Designing a nanobody against an ABC transporter domain

An arginine in a surface loop marks this site on the target, an ABC transporter domain-containing protein. Its side chain offers both a positive charge and a long hydrocarbon stem.

Target sequence: MIEFERVTKKYGNVIALDDVSLSLEKGKIIGVLGANGSGKSTFLKLIAGLVFPTKGKVLVDGMEVTRKISGKVAYLSELDAYYDSFTVQDMLEFYASQFSDFHKEKAHDILEFMEIQPDKKIRQLSKGGRGRAKIAFTLAREAPILLMDEPLSGLDPMVRESIVKGLISFVDLERQTIVMTTHEIDEVEPLLDEAIFLRDGKVAERVHVDELRETSRDSVVNRLKKIYKGEERP

Starting nanobody: QVQLVESGGGLVQSGDSLRLSCTASGRTFSDLAFGWYRQAPGKRRELVADIYIDGSTRYADSVKGRFTISRDNTKDTVYLQMNSLKPEDTAVYYCNAELPGFAQDYWGKGTQVTVSS

Backbone model:
């Protein structure tokens, strides 16, 4: 279980998250949504132990998140420290050396599914190929928490479709929780159990996606538009 | 893959200040998060301070307000400024580094700090 306890995160004079308290249940796919600058990336980075809160704390299974959390959290970054001269196979071996929960056979299966050749250098992959490879390495981690910051951003529709199919095919929701940010809401909405809407570093709304669809006959993307246009139901 | 070299330890008197340095090599410095740890005789190694890639910091309660961790990306160096030293601060101080999100971390060999009454 992931818990935010009165979390504030500031970067100089900019407040990225402002007194956020919430709990994320195990075994769900959770979308963290909002405009650029709403706090989405900071929300994920705090769970990943990549940054430290200015106030409050983040807990995973009752233990405070620090920079040492990597055994419980697999983080897909939109920016990376990839070794451009590494082949995809070299990068696979590197992940295996770093994480005892990295499943090499699963990684090969996902790379095959994604049509990524292991002998290609990372620098030789297209943007879409790099995106598919990063997903493969993240999904091959048997970590209880998978974090994905904009996994579909800047990719063409065919690549985005393959990534979504990969998520459906390779995630184990009995053991794993996924928290993701995305601007490609329509493509991921069928996967989401919950959506958390951020605005100005605060939780504007939290919904169960099935209930939103059934009760309001609404969609996640339409709800986001309403929140940002200031048209709220009393 | 990452090598850490601490320096600046020594013998000082209670109330003095001391500055420790940790120079890192073998990987791009700005990609690393760092921490200082210490181990006193007969005690477990304990966190003193962390510094994250974004410059945010975390301190042990026992040193808060007296110690300051900082980093200089142009010199590939992390510092621990230790003010108002007490005999209880006597320990071997270790630098620790990691690439955030990965399990492998790196340790220096340590530098002795001794604070006399």
């Amino acid at each position: 279980m992931i818990e935010f306890e009165r979390v504030t995160k500031k970067y100089g004079n900019v407040i990225a998250l402002d007194d956020v308290s919430l709990s994320l249940e195990k075994g769900k796919i959770i979308g963290v949504l909002g405009a650029n600058g709403s706090g989405k990336s900071t929300f994920l980075k705090l769970i990943a132990g990549l940054v430290f809160p200015t106030k409050g704390k983040v807990l995973v299974d009752g233990m405070e998140v620090t920079r040492k959390i990597s055994g419980k959290v697999a983080y897909l970054s939109e920016l990376d420290a990839y070794y451009d001269s590494f082949t995809v196979q070299d990068m696979l071996e590197f992940y295996a050396s770093q994480f005892s929960d990295f499943h090499k056979e699963k990684a090969h299966d996902i790379l095959e599914f994604m049509e990524i050749q292991p002998d290609k250098k990372i620098r030789q992959l297209s943007k879409g190929g790099r995106g598919r490879a990063k997903i493969a390495f993240t999904l091959a981690r048997e970590a209880p928490i998978l974090l994905m910051d904009e996994p579909l951003s800047g990719l063409d529709p065919m690549v985005r479709e393959s990534i979504v199919k990969g998520l459906i095919s390779f995630v184990d929701l009995e053991r794993q929780t996924i928290v993701m940010t995305t601007h490609e809401i329509d493509e991921v909405e069928p996967l989401l159990d919950e959506a958390i809407f951020l605005r100005d570093g605060k939780v504007a709304e939290r919904v169960h996606v099935d209930e939103l669809r059934e009760t309001s006959r609404d969609s996640v993307v339409n709800r986001l538009k309403k929140i940002y246009k200031g048209e709220e139901r009393p | 893959q990452v090598q850490l070299v601490e320096s600046g330890g020594g013998l000082v008197q209670s109330g003095d200040s001391l500055r420790l340095s940790c120079t890192a090599s073998g990987r791009t410095f700005s990609d690393l998060a760092f921490g200082w740890y210490r181990q006193a005789p007969g005690k477990r190694r304990e966190l003193v301070a962390d510094i994250y890639i974004d410059g945010s910091t975390r301190y042990a309660d026992s040193v808060k307000g007296r110690f300051t961790i900082s980093r200089d990306n142009t010199k590939d160096t992390v510092y621990l400024q230790m003010n108002s030293l007490k005999p209880e601060d006597t320990a071997v101080y270790y630098c620790n580094a990691e690439l955030p999100g990965f399990a492998q971390d790196y340790w220096g060999k340590g530098t002795q700090v001794t604070v006399s009454s």

All structures and outcomes here come from computation, and none is confirmed by experiment. Numbering runs sequentially along each chain, without an antibody scheme.

The arginine is target R67, initially met by binder D50, Y52, N96 and E98. The binder's CDR2 also lies along target V51 and F52, while CDR3 reaches F94, Y95, Q98 and F99. Each step makes substitutions in the binder's parent sequence, meaning the best design so far.

Step 1 combines D54→R and R58→K in CDR2 with F102→Y and A103→N in CDR3. The variant is predicted to be a far worse binder than the parent sequence. It has no reliable modelled position on the target. Arginine replaces the salt-bridge partner of target K9, and tyrosine brings a hydroxyl to the largely aromatic patch around target F94. Either could be costly.

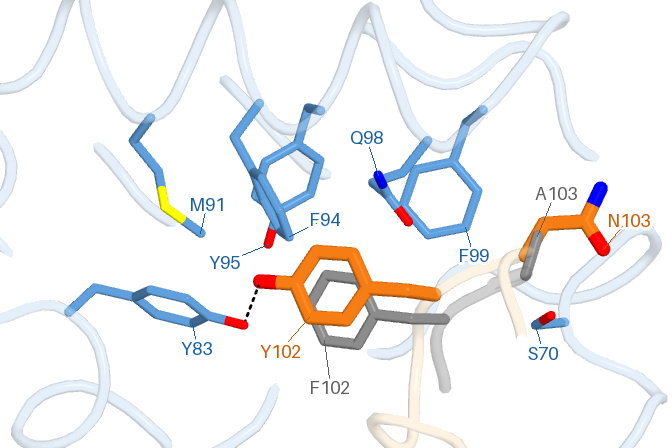
F102→Y and A103→N near target S70, F94, Y95, Q98 and F99, with old side chains gray, new ones orange and target residues blue. Throughout, dashed lines are the polar contacts of just the one model drawn; the description keeps to bonds found in a majority of the models.

Step 2 places A103→P and Q104→P in the parent sequence, which shifts predicted binding unfavorably. The original backbone hydrogen-bonds to target S70 from position 103 and to Q98 from 104. Both prolines rest against the target, but those bonds disappear. Proline lacks an amide hydrogen and restricts the backbone, which may explain the loss.

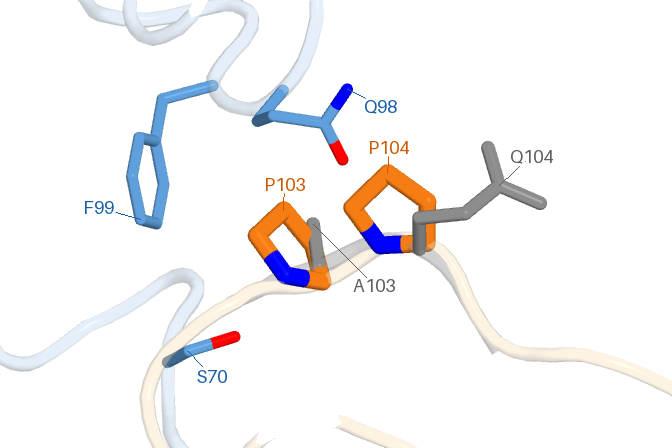
A103→P and Q104→P beside target S70, Q98 and F99.

If the binder undergoes Y52→S and D105→H, as in step 3, its complex is expected to form far less readily. No dependable arrangement emerges. Serine is probably too small to replace a ring that covers target V51, F52 and R67, and histidine gives up the acid that pairs with target K68.

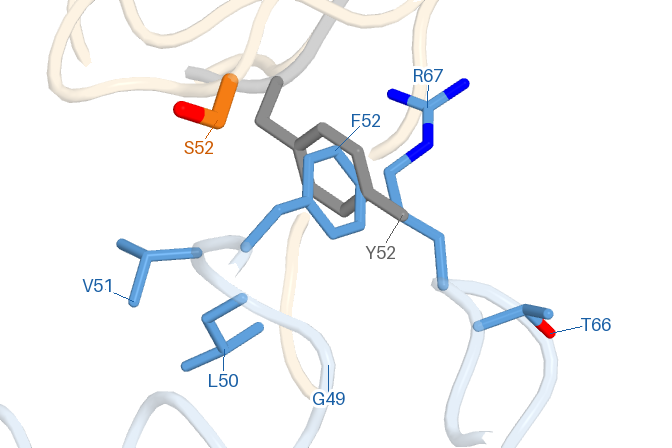
Y52→S among target V51, F52 and R67.

Step 4 introduces T28→F in CDR1 and E98→N in CDR3, giving a better predicted binder. Threonine had no lasting contact, whereas F28 lies against target Y82. N98 trades glutamate's salt bridges to target R67 and K68 for hydrogen bonds to R67, including its backbone. Binder D31 also engages Y82, while R27 loses its bond to target Y83. Added aromatic contact may contribute, but the substitutions are not tested separately. Both enter the parent sequence.

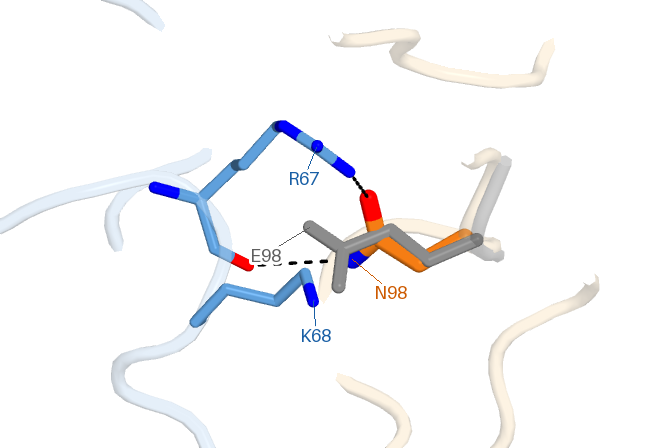
E98→N beside target R67 and K68.

In step 5, D50→R and F102→E shift predicted binding sharply for the worse, leaving the binder's placement uncertain. Arginine turns a salt bridge with target R67 into a likely repulsion. Glutamate would put a charge, costly to strip of water, where phenylalanine nestles among target L79, F94, Y95 and F99.

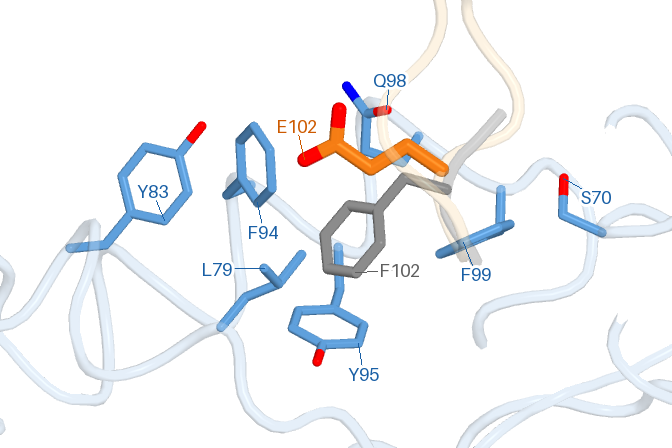
F102→E, overlaid on the parent's pose, near target L79, F94, Y95 and F99.

With the A33→D, Y52→L, S56→I and L99→V of step 6, the complex is expected to form far less readily. Again no trustworthy structure results. In the parent, A33 touches target R67, Y52 and S56 hydrogen-bond to the target backbone, and L99 only grazes the surface. Leucine and isoleucine side chains cannot hydrogen-bond, which is one possible cause.

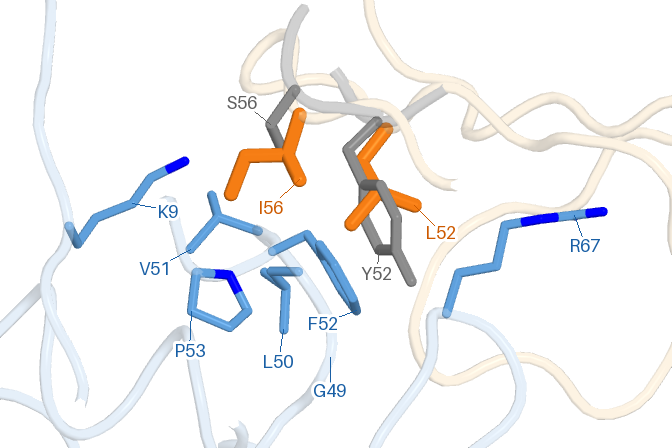
Y52→L and S56→I, overlaid on the parent's pose, near target V51, F52 and R67.

Step 7 brings together A33→L, R58→Y, P100→A and A103→P. This variant is modelled as a better binder than the parent sequence. L33 keeps contact with target R67, Y58 keeps F52 but leaves T66, and A100 draws back from L50. P103 settles against target Q98 and F99, although CDR3 loses backbone bonds to S70. Elsewhere, binder Y37 gains a hydrogen bond to R67, and Y52 extends onto target G49 and L50.

A closer fit around the target's loops may outweigh the losses. Proline at 103 is evidently tolerated here, which casts suspicion on Q104→P in step 2. All four substitutions are carried forward.

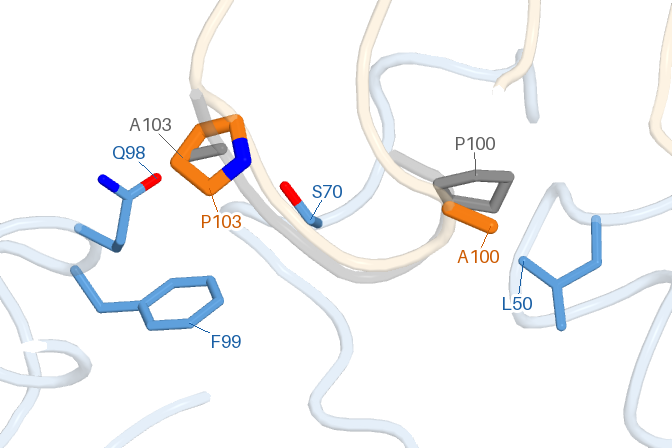
A103→P and P100→A near target L50, Q98 and F99.

Step 8 applies D31→F, Y52→W, S56→L and Y58→M, and predicted binding deteriorates greatly. The new contacts cannot be reliably assigned. The substitutions remove side chains that hydrogen-bond to target Y82 and K9, along with a ring lying on F52. Tryptophan may also fit poorly in the space tyrosine fills.

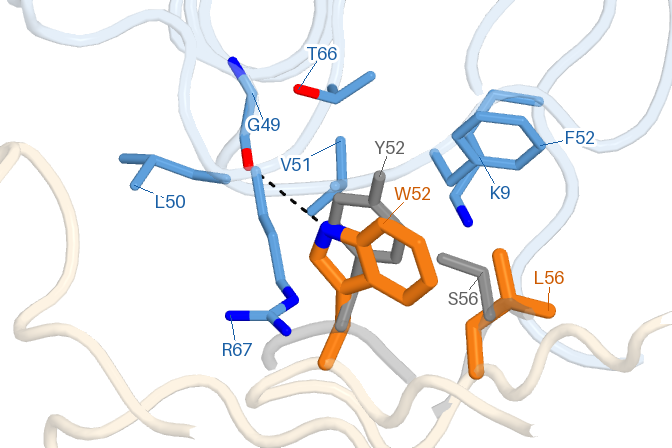
Y52→W and S56→L near target K9, V51, F52 and R67.

If CDR2 undergoes I53→L and G55→D, as in step 9, the complex is expected to form more readily. Like isoleucine, L53 leans on target L50 and shares a backbone hydrogen bond with it. Neither glycine nor aspartate at 55 makes a persistent contact, so the contacts do not explain the gain. Both substitutions join the parent sequence.

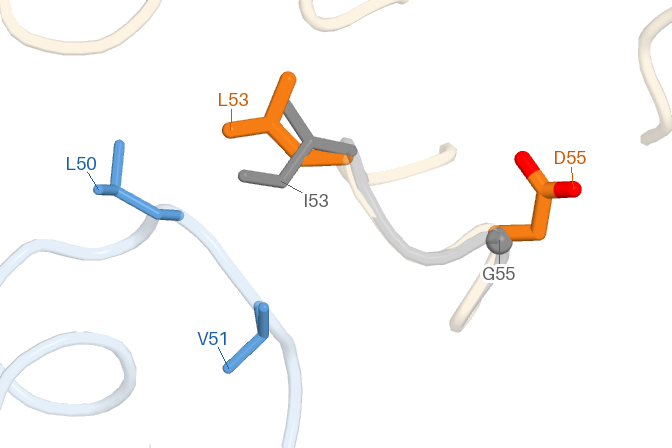
I53→L and G55→D near target L50 and V51.

Step 10 pairs L53→Y with P103→F, yielding a far worse predicted binder. Y53 preserves the contacts with target L50. F103 spreads over target S70, G71, F99, S100 and D101 but leaves Q98. Meanwhile binder Q104 loses its hydrogen bond to Q98, and D54 its bond to target Y11. The larger rings may displace their neighbors, so touching more residues need not help.

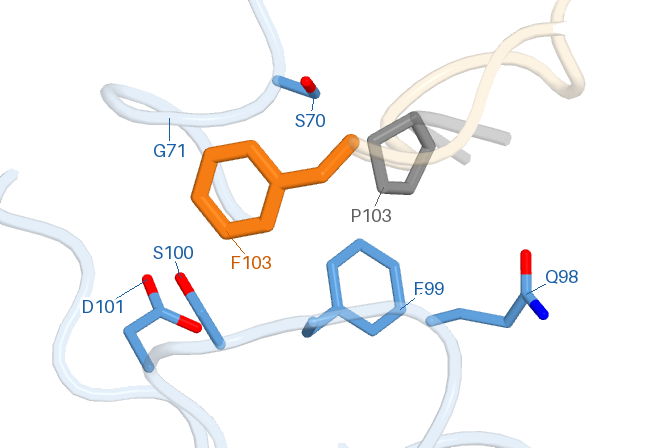
P103→F among target S70, G71, Q98, F99, S100 and D101.

Placed in the parent sequence in step 11, S56→L and F102→V shift predicted binding very unfavorably. L56 touches target F52 and P53 but forfeits serine's hydrogen bonds to K9 and the F52 backbone. V102 contacts target L79, Q98 and F99, yet no longer reaches F94 or Y95. Hydrophobicity alone seems insufficient at these positions.

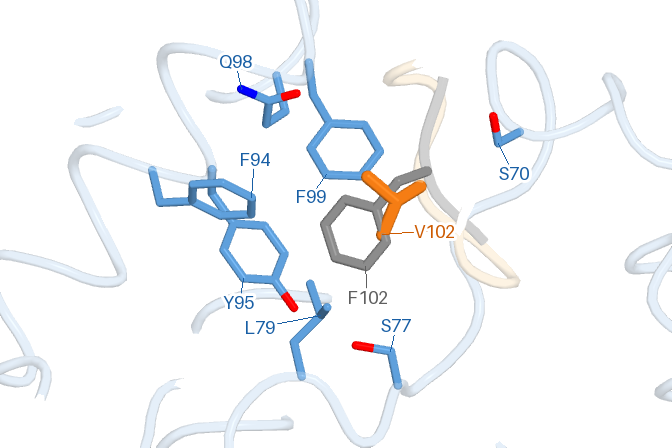
F102→V near target L79, F94, Y95, Q98 and F99.

After D50→K and Y52→V in step 12, the complex is expected to form far less readily. Both positions lose target R67: K50 merely brushes target F52, and V52 retains only F52 from tyrosine's broad footprint. The binder shifts, bringing its F29 onto target Y83, M91 and F94. Charge reversal and the missing ring plausibly unseat CDR2.

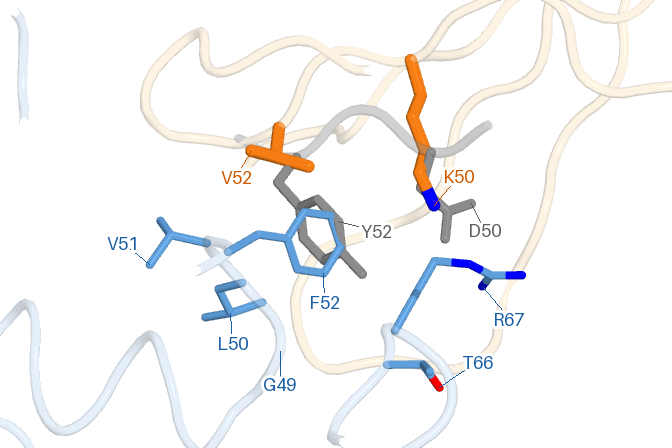
Y52→V and D50→K near target F52, T66 and R67.

Step 13 tests L53→Y with D54→W, and the variant is a worse predicted binder than the parent sequence. Y53 again maintains the contacts with target L50. W54 lies against target Y11 but gives up aspartate's salt bridge to K9, hydrogen bond to Y11 and contact with V51. New contacts from binder F29 apparently fail to compensate.

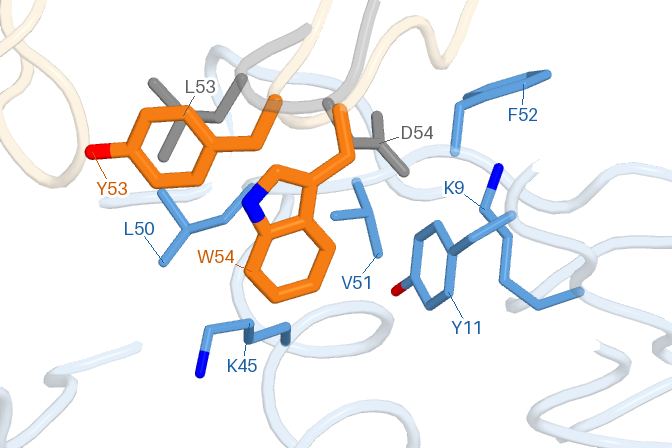
D54→W and L53→Y near target K9, Y11, L50 and V51.

In step 14, G35→R, D50→Q, L53→F and D54→L move predicted binding strongly in the unfavorable direction. R35 puts a positive charge beside target R67, where glycine made scant contact, and Q50 abandons R67 for target F52. F53 adds contact with target K45, while L54 keeps Y11 but loses the salt bridge to K9. Poorer charge matching is a likely contributor.

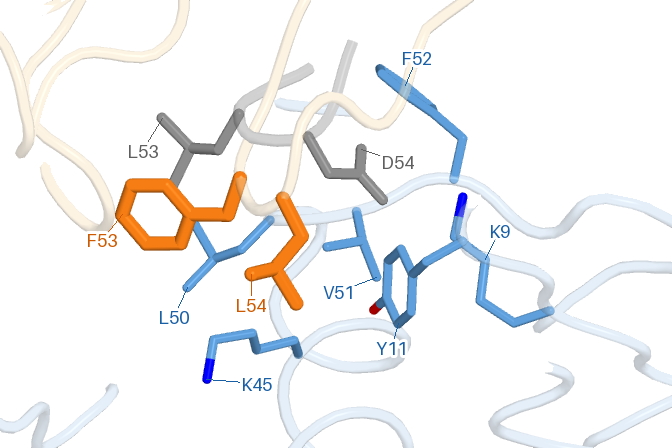
L53→F and D54→L near target K9, Y11, K45 and L50.

If the binder takes N98→K and D105→G, as in step 15, its complex is expected to form far less readily. Neither new residue holds a contact, so asparagine's hydrogen bonds to target R67 and aspartate's salt bridge to K68 vanish. Lysine is probably also unwelcome beside this basic pair.

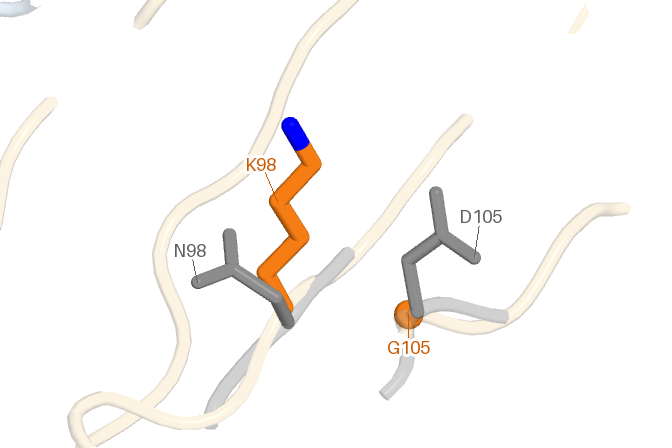
N98→K and D105→G, with the parent overlaid on the variant's pose and no target residue near enough to draw.

The best design is the one from step 9, carrying T28→F, A33→L, I53→L, G55→D, R58→Y, E98→N, P100→A and A103→P. Its interface is modelled with confidence, and its predicted binding is far better than that of the starting nanobody.

Final sequence: QVQLVESGGGLVQSGDSLRLSCTASGRFFSDLLFGWYRQAPGKRRELVADIYLDDSTYYADSVKGRFTISRDNTKDTVYLQMNSLKPEDTAVYYCNANLAGFPQDYWGKGTQVTVSS

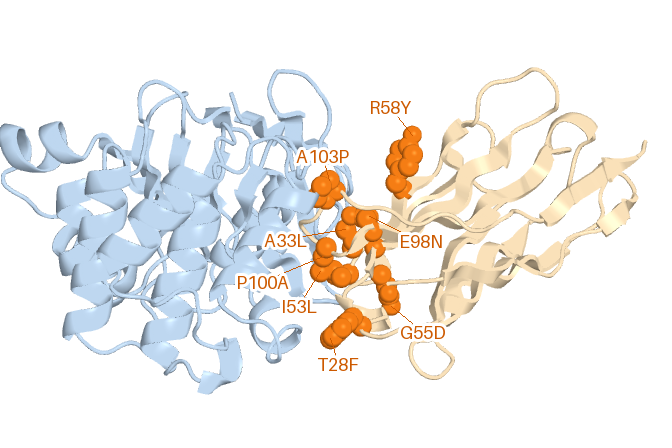
The final complex, with the target pale blue, the binder pale orange and side chains that differ from the start as orange spheres.

Because every step changes several residues, the preferences of single positions remain inferences. Around target R67 and K68, the predictions favor acids at binder positions 50 and 105, with neutral hydrogen-bonding partners at 37, 96 and 98. Along the target's G49 to F52 loop, they favor tyrosine at 52, leucine at 53 and a small polar serine at 56, with aspartate at 54 facing target K9 and Y11. In CDR3, they favor phenylalanine at 102 against the target's aromatic patch, followed by a compact residue at 103. Rings at 28 and 58, resting on target Y82 and F52, accompany gains.

The predictions argue against positive charge near target R67, K68 or K9, against replacing binder Y52 or F102, and against trading the polar contacts at 54 and 56 for hydrophobic bulk.